Engineer: The target is the sulfurtransferase complex subunit TusC from Oceanospirillales.

Target sequence: MARSLCILTSKAPYGGLAAKEALDAALIGAAFDLQVSILFDGDGVYQLLGQQNPAALGQKTFSAPLPALELYGIERLLASRDALESRGITREQLCIEVELLSSEALAQHLNDTDIVLGF

Starting binder: SEALREFFERALELLRRFGGFNEELERAMYRLYERFVEENGADDDDVEEFAEYFSRIKRIIEMLKRALEERRR

Structure prediction before any mutation:
């Protein structure tokens, strides 16, 4: 029976290496044949805005584009509804399809997941 | 750099092919890096990025193995 892994990514894409590490961990988990989900919570929801301009600050993105995650075997892309709403982010602003989870559904998902790694 | 980005993408493909971190994957990743240097003439920044990337990959794999072991019955 395949084990499940949820990568909890809560940092903005321009705030350091955490966002890259979360995506690397998700891809490595998929390479281990785990059933991988990624949960964008907190400031991590800013990663879902496709018009980020990290190059203006000299930052570089060295990870797979978010739309390619399904091709690499990531099972589910999930986002905290409360995190989006508290930041004023609407569905129309997201660059990729994600399932929006209430706080209760988020807790249930984490409880149902075998392994949770936070970044 | 764009060449370094392609290197990282190829490194991820090796991880998927070998199904985890082991001596064969490690050797394959070092050979991939040696070819990158031969073809592109990597500078000091590229060498440091490779070392950091390699360390990150090893650390993540160890975290996953440990978490899987803790979940065994």
């Amino acid at each position: 029976m395949a084990r499940s892994l949820c990568i909890l990514t809560s940092k903005a894409p321009y705030g350091g290496l955490a966002a890259k590490e979360a995506l690397d961990a998700a891809l490595i988990g998929a390479a281990f044949d785990l059933q991988v989900s990624i949960l964008f919570d907190g400031d991590g929801v800013y990663q879902l805005l496709g018009q980020q301009n990290p190059a203006a600050l000299g930052q570089k993105t060295f990870s797979a584009p978010l739309p390619a995650l399904e091709l690499y075997g990531i099972e589910r892309l999930l986002a905290s509804r409360d995190a989006l709403e508290s930041r004023g982010i609407t569905r129309e602003q997201l660059c990729i399809e994600v399932e929006l989870l209430s706080s209760e559904a988020l807790a249930q998902h984490l409880n149902d997941t075998d392994i949770v790694l936070g970044f | 750099s764009e060449a370094l980005r392609e290197f990282f993408e190829r490194a991820l493909e090796l991880l998927r092919r070998f199904g985890g971190f082991n001596e064969e994957l490690e050797r394959a990743m070092y050979r991939l890096y040696e070819r990158f240097v031969e073809e592109n003439g990597a500078d000091d920044d590229d060498v440091e990025e490779f070392a950091e990337y390699f360390s990150r990959i090893k650390r993540i794999i160890e975290m996953l193995k440990r978490a899987l072991e803790e979940r065994r019955r």

Analyst: All structures and outcomes here are computed predictions, plausible but not verified by measurement.

Engineer: Is this binder improved by L15F+R59Q?

Analyst: It appears not; predicted binding worsens. In the parent, our best design so far, L15 on the first helix grazes target I28 and A31, and R59 on the third grazes target E21. The variant cannot be placed reliably, so either added bulk or lost charge could be responsible.

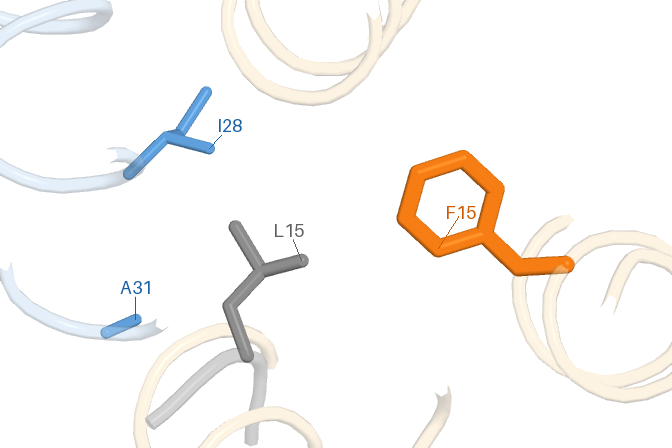
L15F near target I28 and A31, laid onto the parent's pose, with the old side chain gray, the new one orange and target residues blue. Throughout, dashed lines are the polar contacts of just the one model drawn; the text follows the consensus of the predictions, so the two can differ.

Engineer: Indicate whether Y53Q, on the third helix, raises, lowers, or preserves binding.

Analyst: It raises predicted binding greatly and becomes the parent. Y53 only brushes target D24, while glutamine brushes the target's K60, T61 and F62 loop. Binder F8 gains packing against target D24 and I28, binder L12 reaches I28, and binder R56 escapes the like charge of target K20. Removing the ring may let the first helix settle closer.

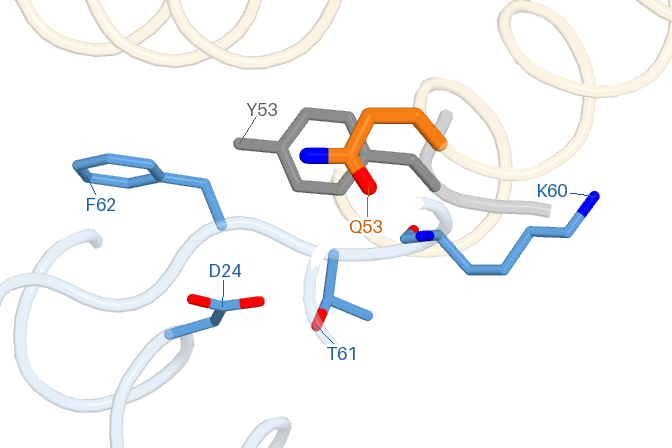
Y53Q with target D24, K60, T61 and F62.

Engineer: Does L4Y, early in the first helix, strengthen the binder's hold?

Analyst: No, modelled binding gets much weaker. Leucine skims target Q59, whereas tyrosine rests on target K60 and T61. Binder R56 loses its contacts with both, and binder L12 leaves target A31. The ring seems to displace more useful interactions than it adds.

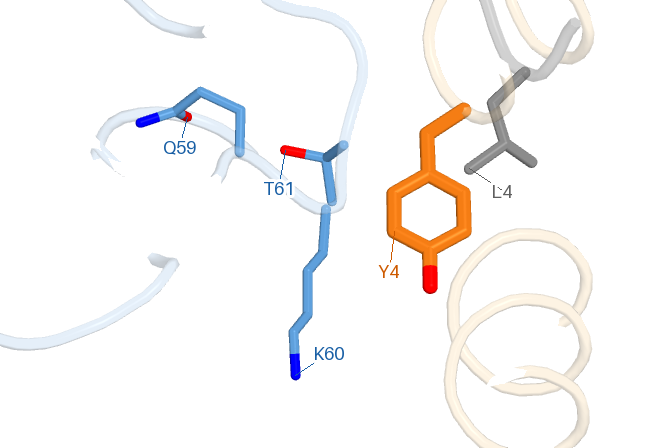
L4Y with target Q59, K60 and T61.

Engineer: Is the binder improved by R56Y+I60T?

Analyst: It appears not; predicted binding worsens sharply, with no dependable placement. The parent's R56 touches target E21 and T61 and hydrogen-bonds to the K60 backbone, while its I60 lies against target D24, A25 and I28. Losing either a charge or nonpolar packing could hurt.

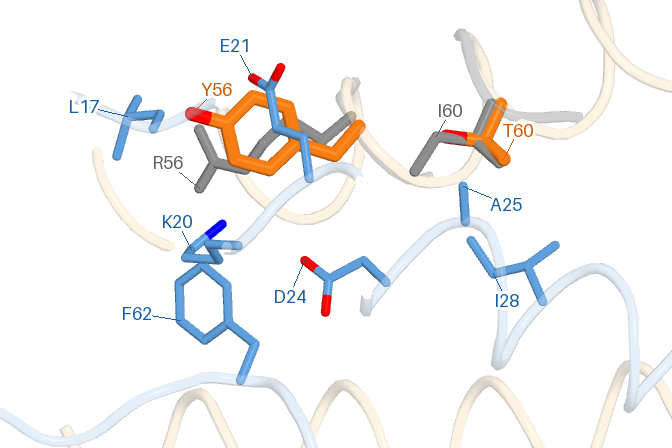
R56Y+I60T with target residues including E21, D24, A25 and I28.

Engineer: Does I57R raise, lower, or preserve binding?

Analyst: It lowers predicted binding severely, leaving the complex uncertain. Binder I57 sits against target I28, a hydrophobic contact that probably suits a long, charged side chain poorly.

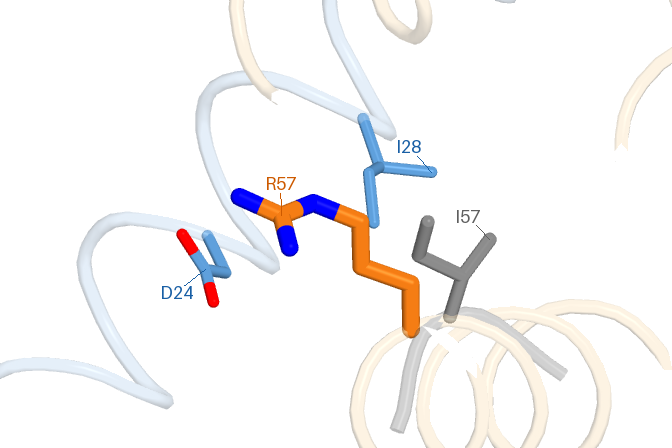
I57R with target D24 and I28.

Engineer: Does Q53L+R56Y strengthen the hold?

Analyst: No, binding is expected to weaken. Leucine turns a light touch on target F62 into packing, but binder R5 loses that ring. Tyrosine keeps target E21 and hydrogen-bonds to D24, giving up T61 and the K60 backbone. Binder L4 and E9 also gain contacts, yet the gains apparently fall short.

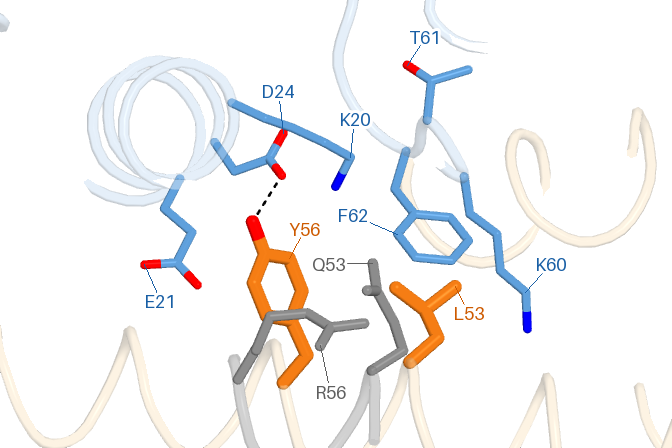
Q53L+R56Y with target residues including E21, D24, K60 and F62.

Engineer: Is the binder improved by L64S?

Analyst: It appears not; predicted binding falls steeply, and no clear arrangement emerges. Binder L64 nestles among target L5, I28 and L117, where a helix meets the strands. Small, polar serine likely leaves that greasy patch unfilled.

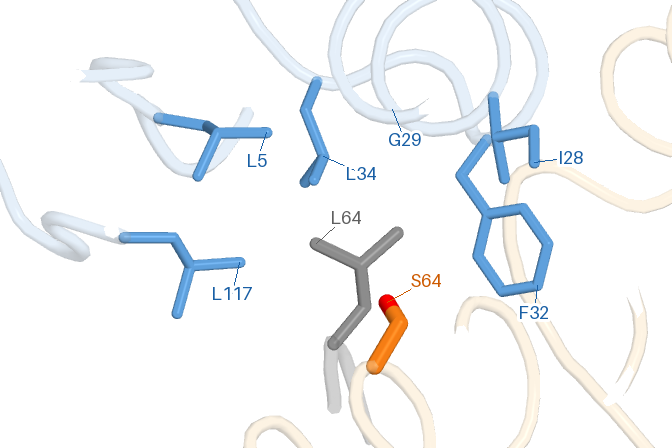
L64S laid onto the parent's pose, with target residues including L5, I28 and L117.

Engineer: Indicate whether E9R+I57Y raises, lowers, or preserves binding.

Analyst: It lowers modelled binding greatly. E9 grazes target F62 and Y72, while arginine leans on Y72. Tyrosine keeps isoleucine's contact with target I28 and adds D24, but binder F8 loses D24, L27 and I28. The new ring may crowd F8 out, though neither change is isolated.

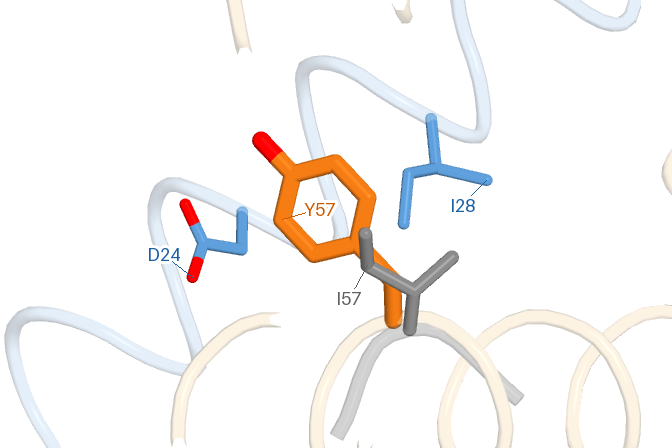
I57Y with target D24 and I28.

Engineer: Does E52Y+I61K strengthen the hold?

Analyst: No, predicted binding gets far weaker, and the binder's position becomes doubtful. The parent's E52 forms a salt bridge with target K60, and its I61 lies against target F32. One change removes that charge pair and the other puts charge beside an aromatic ring, so both are suspects.

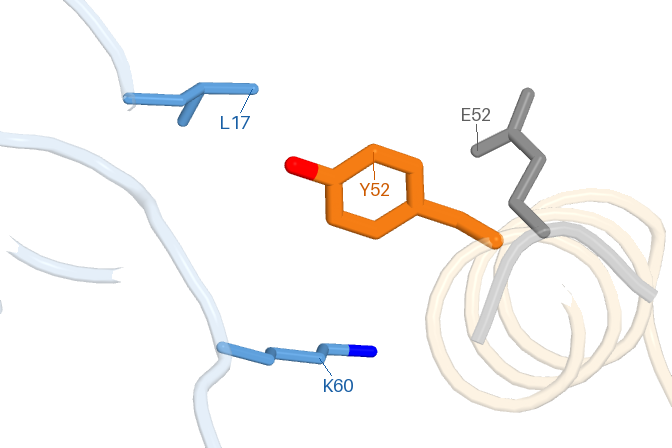
E52Y with target L17 and K60.

Engineer: Is the binder improved by F8H+E49K?

Analyst: It appears not; computed binding worsens considerably. Phenylalanine spans target D24, L27, I28 and F62, while the more polar histidine only skims D24 and L27. E49 brushes target K60, but lysine, perhaps repelled, finds no stable partner. Binder R5 and R56 also lose their contacts with that target loop.

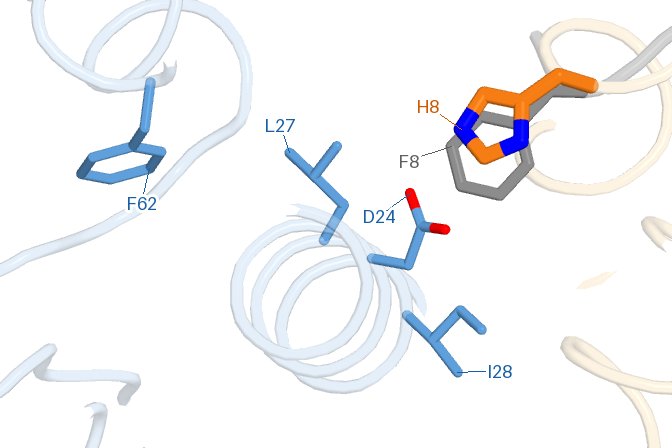
F8H with target D24, L27, I28 and F62.

Engineer: Does R5Q+E49Y raise, lower, or preserve binding?

Analyst: It lowers predicted binding greatly, without a trustworthy placement. The parent's R5 rests on target F62, and its E49 lies near target K60. Both charged residues may help hold this loop, but their effects cannot be separated.

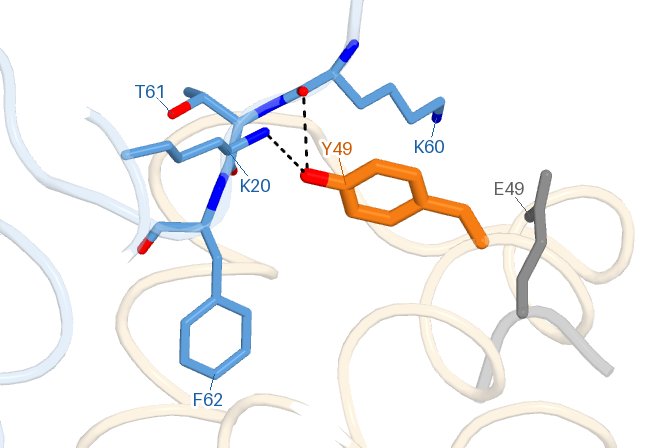
E49Y with target K20, K60, T61 and F62.

Engineer: Does L4R+F8V strengthen the hold?

Analyst: No, binding is expected to be much weaker, and the complex is unresolved. Binder L4 has only a glancing contact with target Q59. Valine is probably too short to cover target L27, I28 and F62 as F8 does, though the arginine may also cost something.

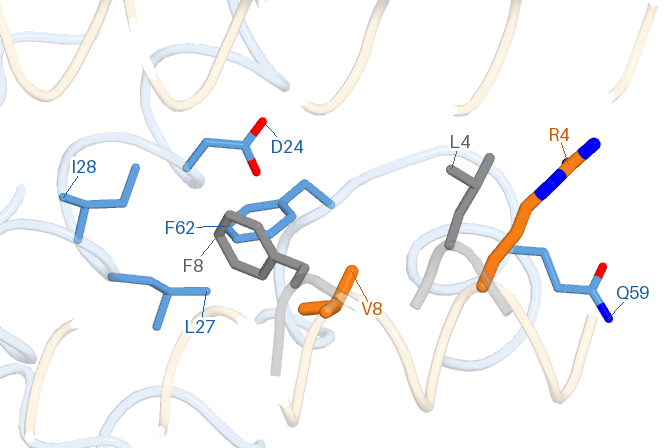
L4R+F8V with target D24, L27, I28, Q59 and F62.

Engineer: Is the binder improved by F8L alone?

Analyst: It appears not; predicted binding drops sharply, with no settled fit. Leucine is nonpolar too, so greasiness seems insufficient at this target patch. Reach or shape probably matters.

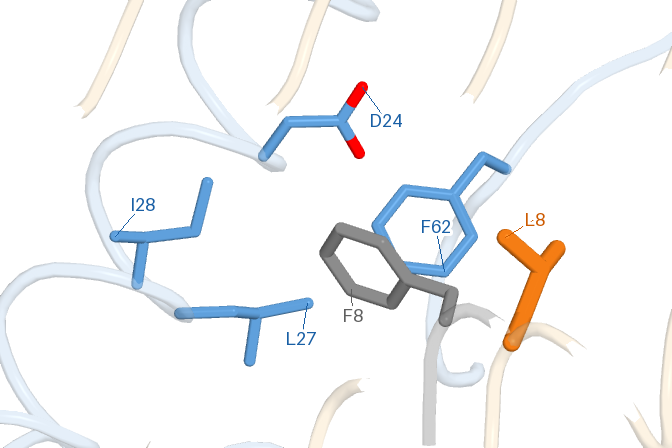
F8L with target D24, L27, I28 and F62.

Engineer: Indicate whether F8I+R16E raises, lowers, or preserves binding.

Analyst: It lowers predicted binding greatly, again leaving placement uncertain. Branched isoleucine may lack the ring's reach. However, binder R16, which lies against target A31, also reverses charge, so the blame is unclear.

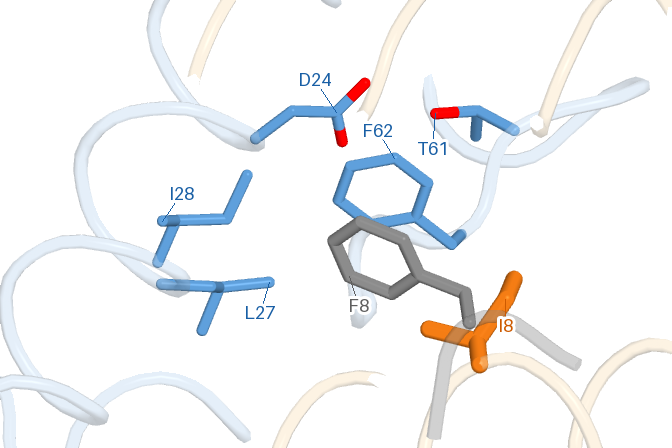
F8I with target residues including L27, I28 and F62.

Engineer: Does F8M+L15V strengthen the hold?

Analyst: Yes, it strengthens predicted binding, and both changes enter the parent. Methionine retains target D24, L27, I28 and F62, plausibly because it is long and flexible. Valine keeps leucine's contacts with target A31 and F32 but drops I28. Binder L25, on the second helix, now reaches target F32, while binder R56 releases K60 and T61. Neither change earns the credit alone.

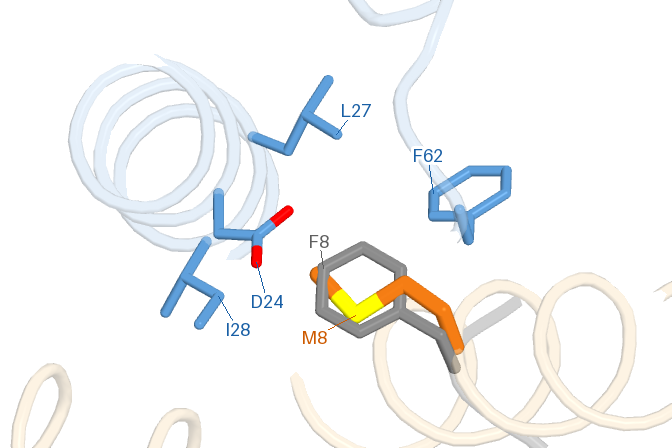
F8M with target D24, L27, I28 and F62.

Engineer: Is the binder improved by R59K+L64T?

Analyst: It appears not; modelled binding worsens greatly, with no reliable arrangement. Lysine keeps the charge that binder R59 uses in a salt bridge with target E21. Threonine, like serine, probably underfills the patch of target L5, I28 and L117, making it the likelier cause.

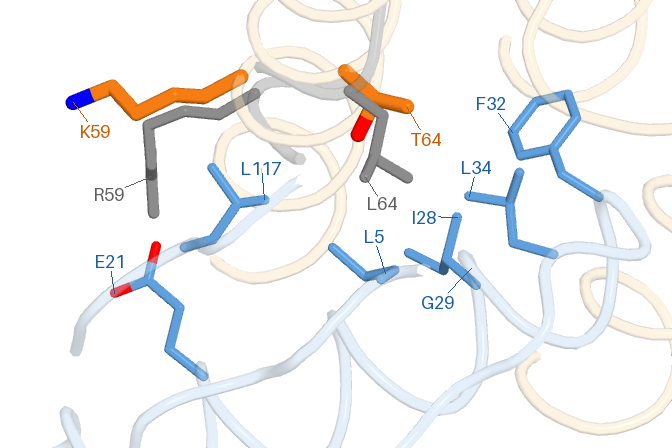
R59K+L64T laid onto the parent's pose, with target residues including L5, E21, I28 and L117.

Engineer: Does R71L, near the binder's C-terminus, raise, lower, or preserve binding?

Analyst: It raises predicted binding and is carried forward. Arginine hydrogen-bonds to the backbone of target D114 but sits beside the like charge of target R3. Leucine gives up that bond, still touches both residues and adds target I115; binder R56 also gains packing on target K20. Less repulsion and more nonpolar contact likely outweigh the lost bond.

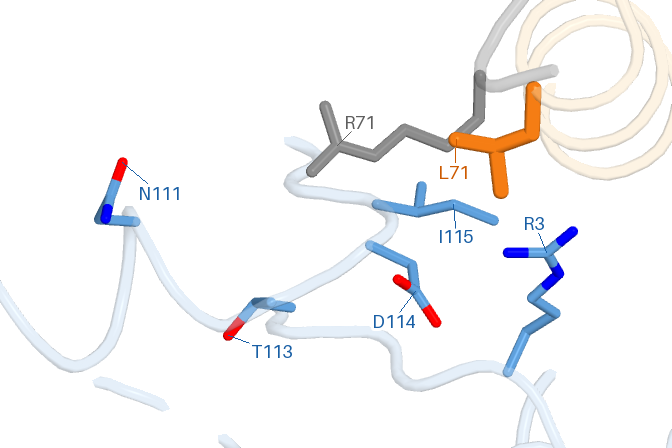
R71L with target residues including R3, D114 and I115.

Engineer: Which design is best overall?

Analyst: The one carrying F8M+L15V+Y53Q+R71L, with a confidently modelled interface and far better predicted binding than the start.

Final binder: SEALREFMERALELVRRFGGFNEELERAMYRLYERFVEENGADDDDVEEFAEQFSRIKRIIEMLKRALEELRR

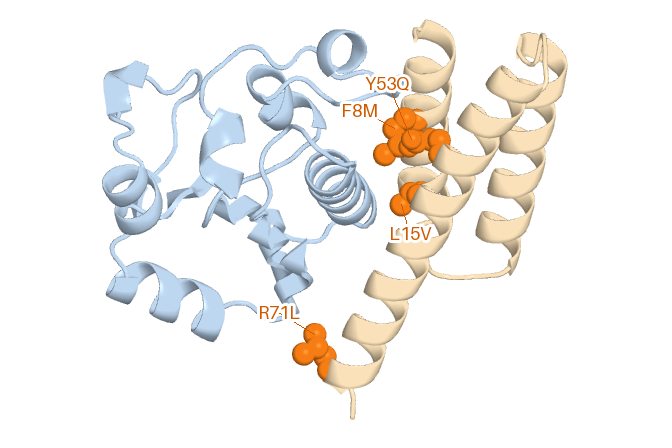
The final complex, with the target pale blue, the binder pale orange and side chains differing from the start as orange spheres.

Engineer: What does this target want from a binder?

Analyst: The predictions favor nonpolar coverage of the target helix bearing L27, I28, A31 and F32, supplied by binder M8, L12, V15, I57, I60 and I61. Position 8 seems to need reach, from methionine or phenylalanine. Binder M63, L64, A67, L68 and L71 extend that coverage over the target's strands, with leucine preferred to arginine at 71, beside target R3.

At the polar edge, they favor glutamine at binder 53, which ends up hydrogen-bonded to target K20, arginines at 56 and 59 facing target D24 and E21, and glutamates at 49 and 52 near target K60.

They disfavor tyrosine at binder 4 or 53, arginine at 57, small polar residues at 64 and shorter branched ones at 8. Evidence from paired changes is less certain, and extra contacts can come at a loss when they displace existing packing.